The most distinctive residue of this site was a tryptophan on a strand of the target, archaeal transcription factor E, where side chains from the nanobody's CDR1, CDR3 and framework all converged. Every structure and binding effect described here was computed rather than measured, and any could be mistaken.

Target sequence: MVDLNDPVIKGYFINLVGEEGFKVVEKMPEGEVTDEKIAEVTGVLLNIVRRTLFILYENRLAVYRRVRDTDSGWLTYLWRLDLGNL

Starting nanobody: QVQLVESGGGSVQAGGSLRLSCAASGSINDDYDLGWFRQAPGKEREGVAALVLWPGDTYYANSVKGRFTVSLDNAKNTVYLQMNSLKPEDTALYYCAAKRIVQDSSGRIISHDYWGQGTQVTVSA

Numbering runs sequentially along each chain, without an antibody scheme. That tryptophan was target W74. Nearby, the binder's CDR2 covered target Y64, Y77 and W79 and reached the basic pair R66 and R68, while CDR3 lay against target E36, L45 and L46.

## W54E and I109T

The first mutant combined W54E in CDR2 with I109T in CDR3, and predicted affinity fell sharply from the starting design. Binder W54 had rested against target D35, R50, L53 and W79, and binder I109 against target E36 and L46. The mutant could not be placed reliably. Losing two hydrophobic side chains and putting a carboxylate near target D35 were plausible causes, though their shares could not be separated.

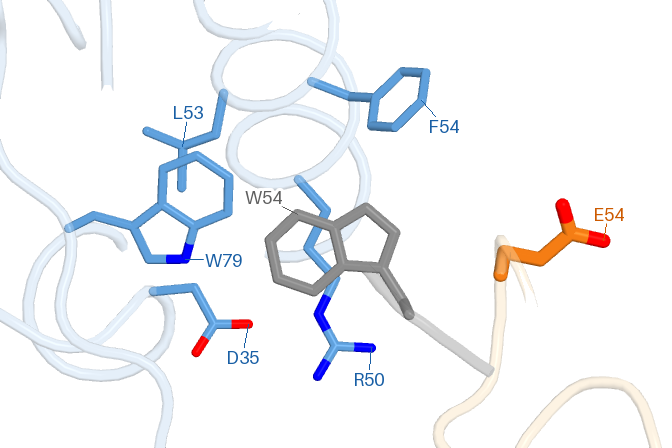
W54E laid onto the earlier pose, with the old side chain gray, the new one orange and target D35, R50, L53, F54 and W79 blue. The close-ups each come from a single predicted structure, whose polar contacts are dashed; the text counts only contacts that most of the models share.

## L34W

L34W, in CDR1, came out ahead in the prediction and became the current lead. Both leucine and tryptophan only grazed target W74, so the contacts did not explain the gain.

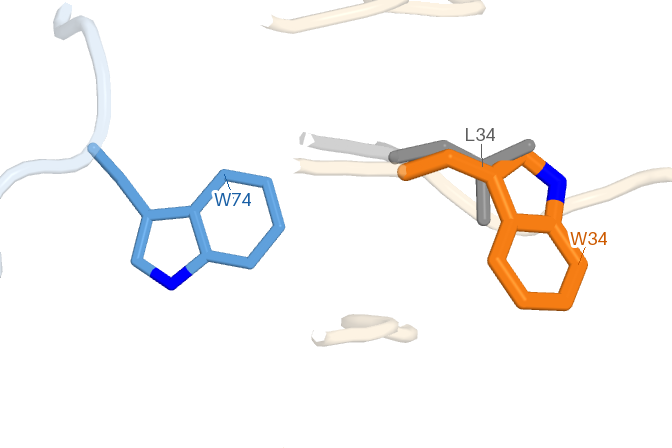
L34W beside target W74.

## G35L and I109A

Together, G35L in CDR1 and I109A in CDR3 were predicted to impair binding severely, and both were dropped. Binder L35 pressed on target W74, which glycine had hardly reached, and binder D33 lost its contact with that ring. Binder A109 still touched target E36. Crowding around the tryptophan seemed a reasonable explanation, but the smaller side chain at 109 may also have contributed.

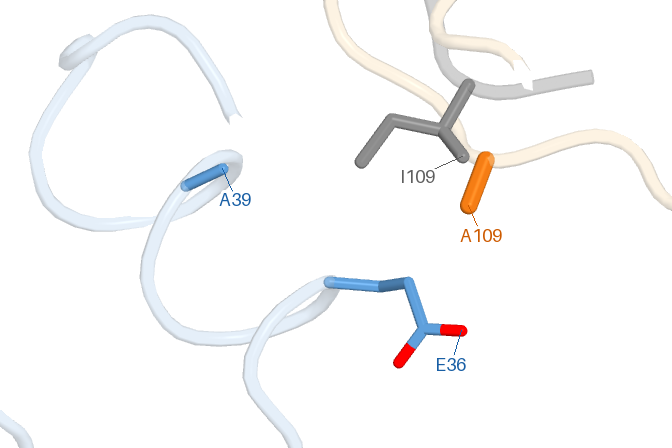
I109A with target E36 and A39.

## G35R

With G35R alone, the nanobody was far less likely to bind than the current lead, by the model. The arginine lay against target G73 and W74 and hydrogen bonded to the G73 backbone, but it also brought positive charge close to target R68. Binder F37 lost target W74, while binder I109 gained target E40. Repulsion and disturbed packing probably outweighed the added contacts.

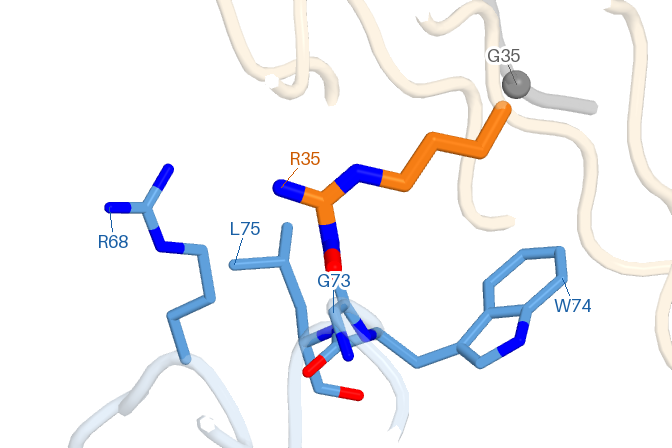
G35R among target R68, G73, W74 and L75.

## Y59L and I101L

The mutant carrying Y59L in CDR2 and I101L in CDR3 was expected to be a weaker binder and was set aside. Binder Y59 had touched target R68 and L75, whereas leucine met R66, L75, T76 and Y77. Binder L101 kept target E36 and added L46.

Contacts shifted elsewhere too. Gains included a salt bridge from binder K99 to target E36, but binder D33, V52 and P55 parted from target W74, Y77 and Y64, respectively. This suggested that new polar contacts were a poor exchange for packing on the aromatic rings.

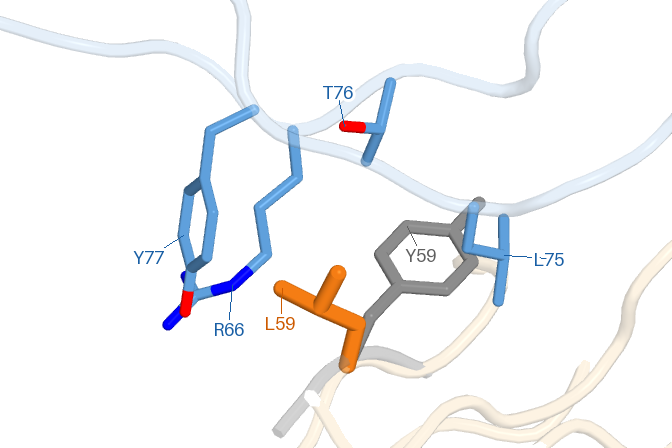
Y59L with the old binder laid onto the new pose, showing target R66, L75, T76 and Y77.

## D57G

Predicted affinity fell with D57G in CDR2, so the aspartate stayed. It had formed a salt bridge with target R66 and both hydrogen bonded to and leaned on target Y77. Glycine made no lasting contact, and binder D33 also lost target W74. The likely cost was removing a carboxylate placed to serve a positive charge and a hydrogen bond donor at once.

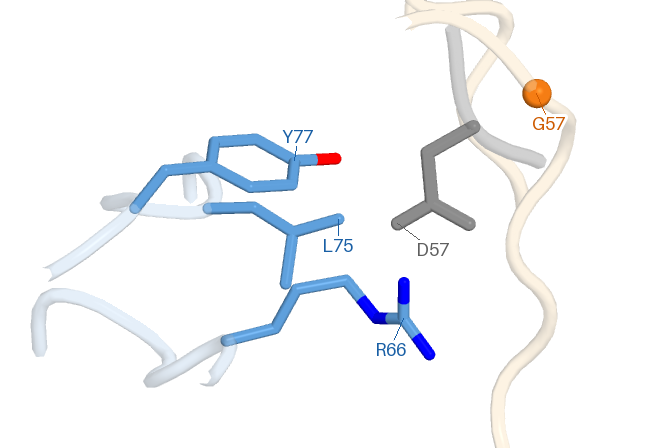
D57G with target R66, L75 and Y77.

## V52F

V52F, also in CDR2, came out far behind the current lead in the prediction. Valine had touched only target Y77, while phenylalanine reached W74 and L75 as well. More contact was no guarantee of a better fit: the ring may have been too bulky for a space that suited a compact, branched side chain.

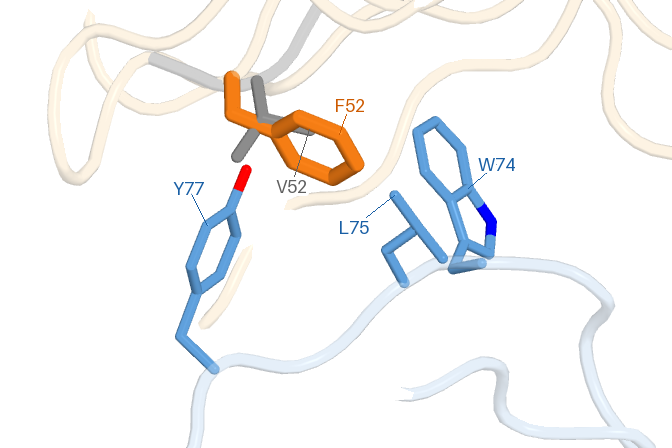
V52F against target W74, L75 and Y77.

## P55L

P55L in CDR2 raised predicted affinity greatly and joined L34W in the current lead. Leucine sat against the same target residues as proline, Y64, Y77 and W79, while binder W54 lost its contact with target D35. The partners at 55 being unchanged, the reason had to be inferred. Leucine may have filled the aromatic patch more snugly, or removing proline may have let the loop settle better.

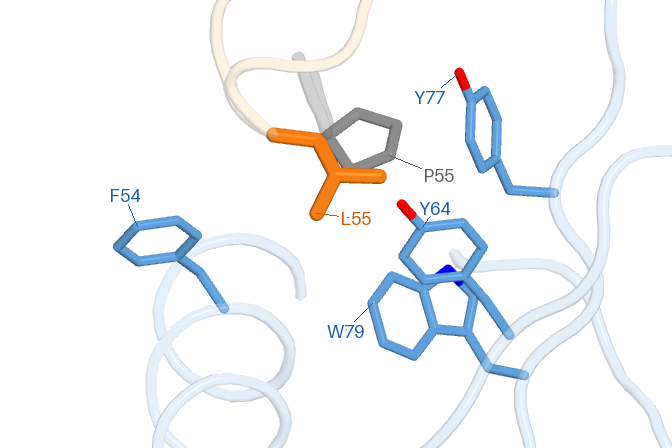
P55L with target F54, Y64, Y77 and W79.

## L55M

Changing the same position again, with L55M, was predicted to impair binding, and leucine was kept. Methionine retained target Y64, Y77 and W79, but neighbouring binder W54 lost target L53. Hydrophobicity alone was apparently insufficient, and leucine's branched shape may have fitted better than a longer, more flexible chain.

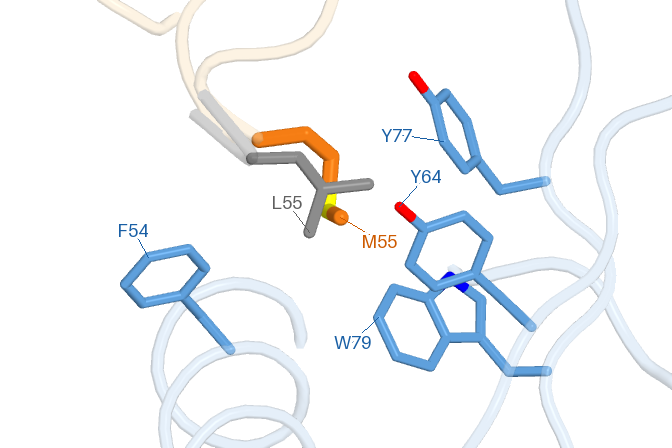
L55M with target F54, Y64, Y77 and W79.

## W54D

By the model, W54D made binding much less likely, and it was discarded. The tryptophan had lain against target R50, L53 and W79, and with aspartate no dependable binding arrangement emerged. This single mutation showed that an acid at binder position 54 was enough to undo the predicted complex, presumably because a short charged group could not replace a broad ring on those surfaces.

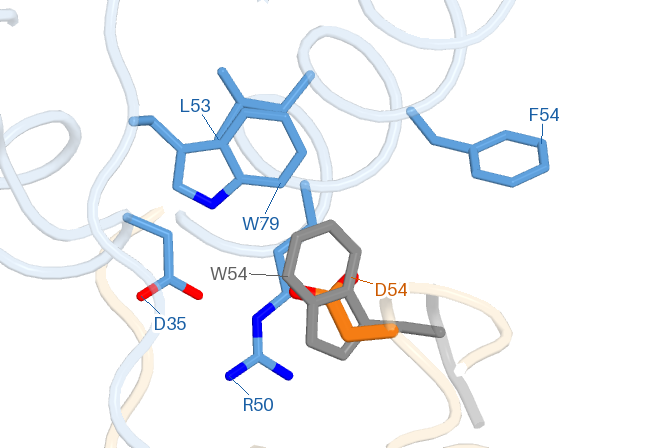
W54D laid onto the earlier pose, with target D35, R50, L53, F54 and W79.

## V52Y and Q103W

Pairing V52Y with the CDR3 mutation Q103W left the mutant behind the current lead in the prediction. Binder Y52 spread from target Y77 onto W74 and L75, hydrogen bonding to the L75 backbone. Binder W103 moved to target A39 and E40, giving up glutamine's contact with L45 and its bond to the L46 backbone.

Gains elsewhere, including a salt bridge between binder D33 and target R50, did not make up the difference. The earlier V52F result cast suspicion on the ring at 52, but either mutation could have been responsible.

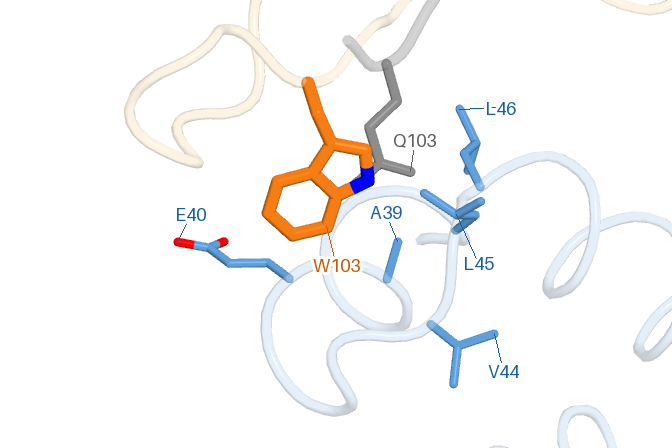
Q103W with target A39, E40, V44, L45 and L46.

## Q103S

Q103S left predicted affinity essentially unchanged, and the current lead kept glutamine. Serine preserved both the contact with target L45 and the hydrogen bond to the L46 backbone, while binder I109 picked up target L46. Side chain length seemed to matter little here when that bond could still form.

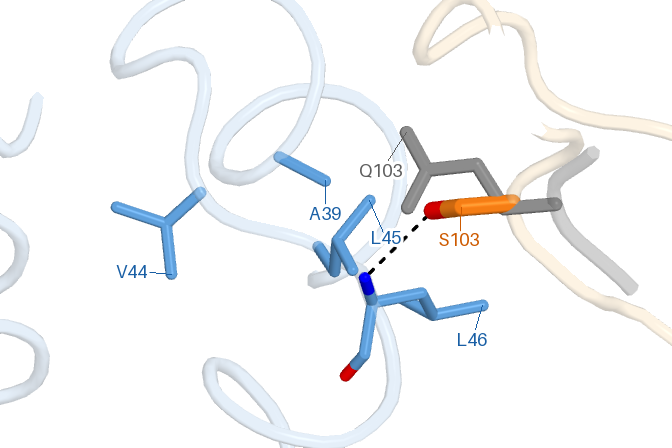
Q103S with target A39, V44, L45 and L46.

## W54Y

The W54Y mutant was expected to be a much weaker binder and went no further. Tyrosine kept target R50 and formed a hydrogen bond to D35, but lost L53 and W79. Even another aromatic residue was thus a poor substitute, probably because it took the larger indole to reach the hydrophobic part of this site.

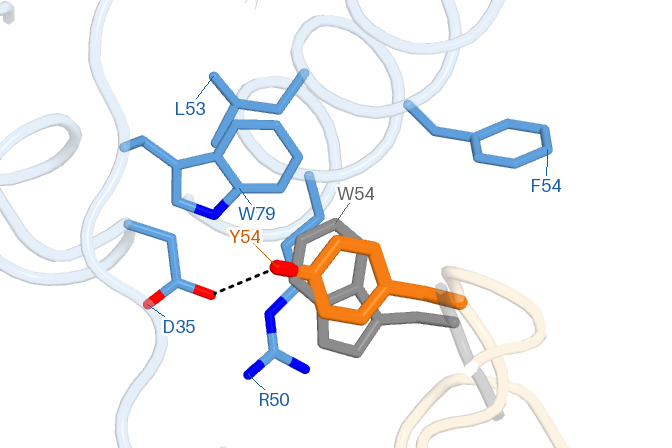
W54Y with target D35, R50, L53, F54 and W79.

## G56R and I101T

G56R in CDR2 and I101T in CDR3 were together predicted to improve binding, and both entered the current lead. Binder G56 had had no stable partner, whereas arginine lay against target F54. Binder I101 had packed against target E36 and L46, while threonine only skimmed those residues and R50. Binder I109 also gained target L46.

Covering the phenylalanine may have helped, as may placing a smaller, more polar residue beside the glutamate. Neither mutation was tested alone, so the credit belonged to the pair.

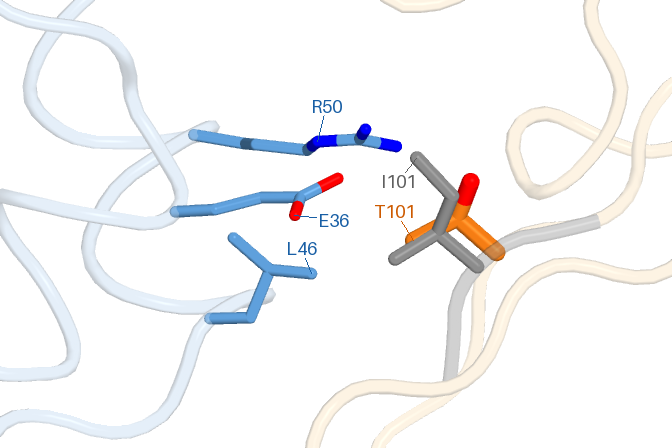
I101T with target E36, L46 and R50.

## D33W

D33W in CDR1 lowered predicted affinity and was not retained. Aspartate had touched target W74, and tryptophan extended to L75 and Y77 too, while binder I109 lost target L46. As at binder position 52, a large ring against this strand may have nudged the rest of the interface out of place.

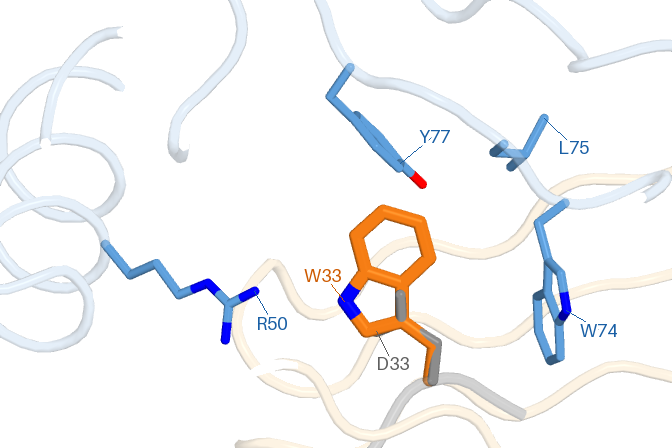
D33W with target R50, W74, L75 and Y77.

## Y59D

Y59D came out about level in the prediction, so tyrosine stayed. The ring had rested on target R66, R68 and L75. Aspartate formed salt bridges with both arginines and kept target L75, which binder A50 now touched too. The charge pairing may have just repaid the lost ring surface and the cost of stripping water from a carboxylate.

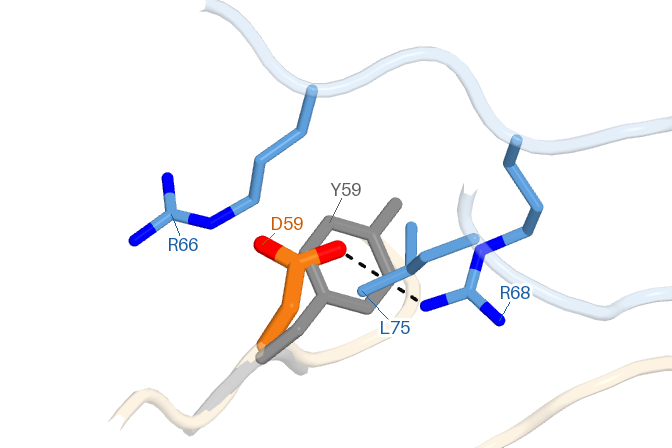
Y59D with target R66, R68 and L75.

## W34V

The model found the W34V mutant about as likely to bind as the current lead, which kept tryptophan. Either residue made only glancing contact with target W74. Since valine did about as well, the earlier gain over leucine could not be put down simply to size, and it remained unexplained.

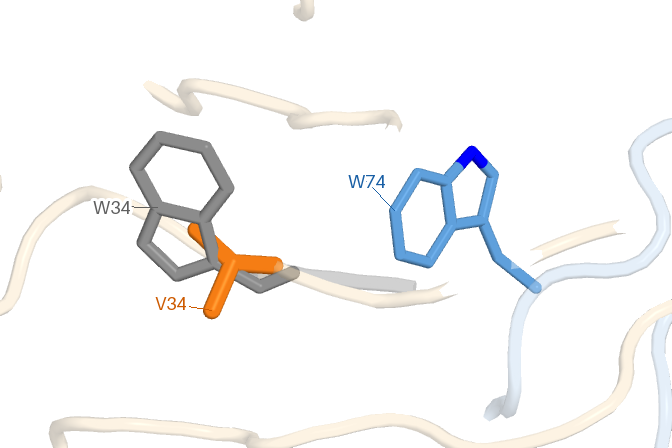
W34V beside target W74.

## R56K

Predicted affinity held steady with R56K, and arginine remained. Lysine lay against target F54 as arginine had, consistent with both offering a long aliphatic stretch to the ring.

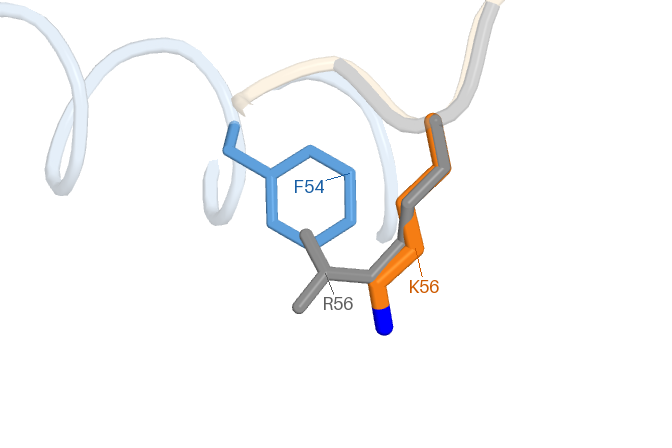
R56K beside target F54.

## R56Y

R56Y made no appreciable difference to predicted binding and was not adopted. Tyrosine also met target F54. An uncharged ring serving as well as arginine or lysine suggested that this contact did not depend on positive charge.

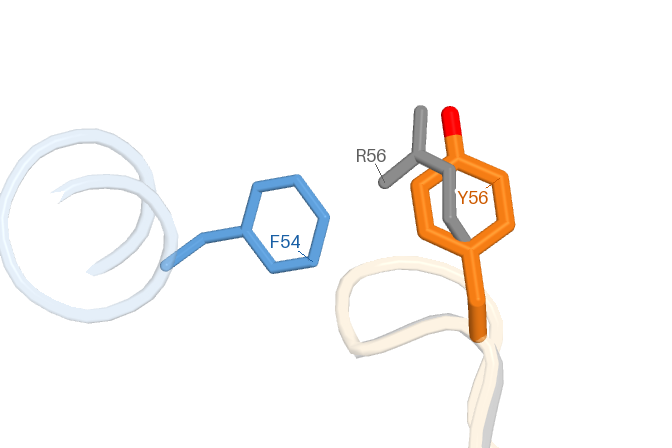
R56Y beside target F54.

## The resulting design and what the target wanted

The best design overall carried L34W, P55L, G56R and I101T. It came out far ahead of the starting nanobody in the prediction, with a confidently modelled interface.

Final sequence: QVQLVESGGGSVQAGGSLRLSCAASGSINDDYDWGWFRQAPGKEREGVAALVLWLRDTYYANSVKGRFTVSLDNAKNTVYLQMNSLKPEDTALYYCAAKRTVQDSSGRIISHDYWGQGTQVTVSA

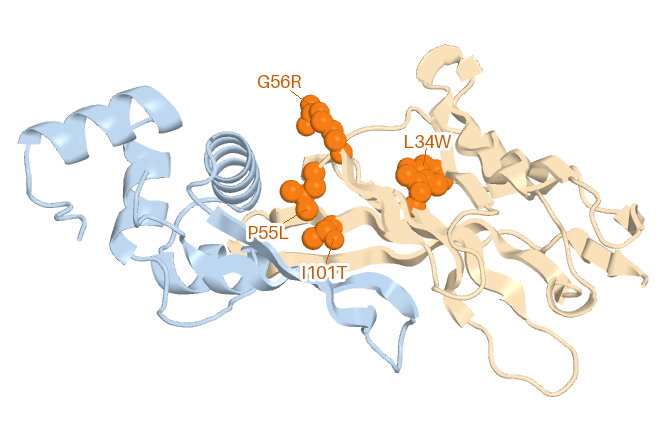
The whole final complex, with the target pale blue, the binder pale orange and side chains that differ from the start as orange spheres.

The predictions favored an interface carried by CDR2. They called for tryptophan at binder 54 against target R50, L53 and W79, leucine at binder 55 against target Y64, Y77 and W79, and aspartate at binder 57 to engage target R66 and Y77. A compact valine was preferred at binder 52.

Other binder positions allowed more choice. Arginine, lysine or tyrosine at 56 covered target F54 comparably, all in the presence of binder T101. Tyrosine or aspartate at 59 suited the target's arginine pair, and glutamine or serine at 103 supplied the hydrogen bond to the target L46 backbone. At 34, tryptophan was favored over leucine and valine did about as well, for no evident reason.

The predictions disfavored acids or tyrosine at binder 54, proline or methionine at 55, and removal of the carboxylate at 57. They also argued against bulky residues at binder 33, 35 and 52: every mutant that enlarged one of these added contacts along target G73 to Y77, yet was predicted to bind more weakly.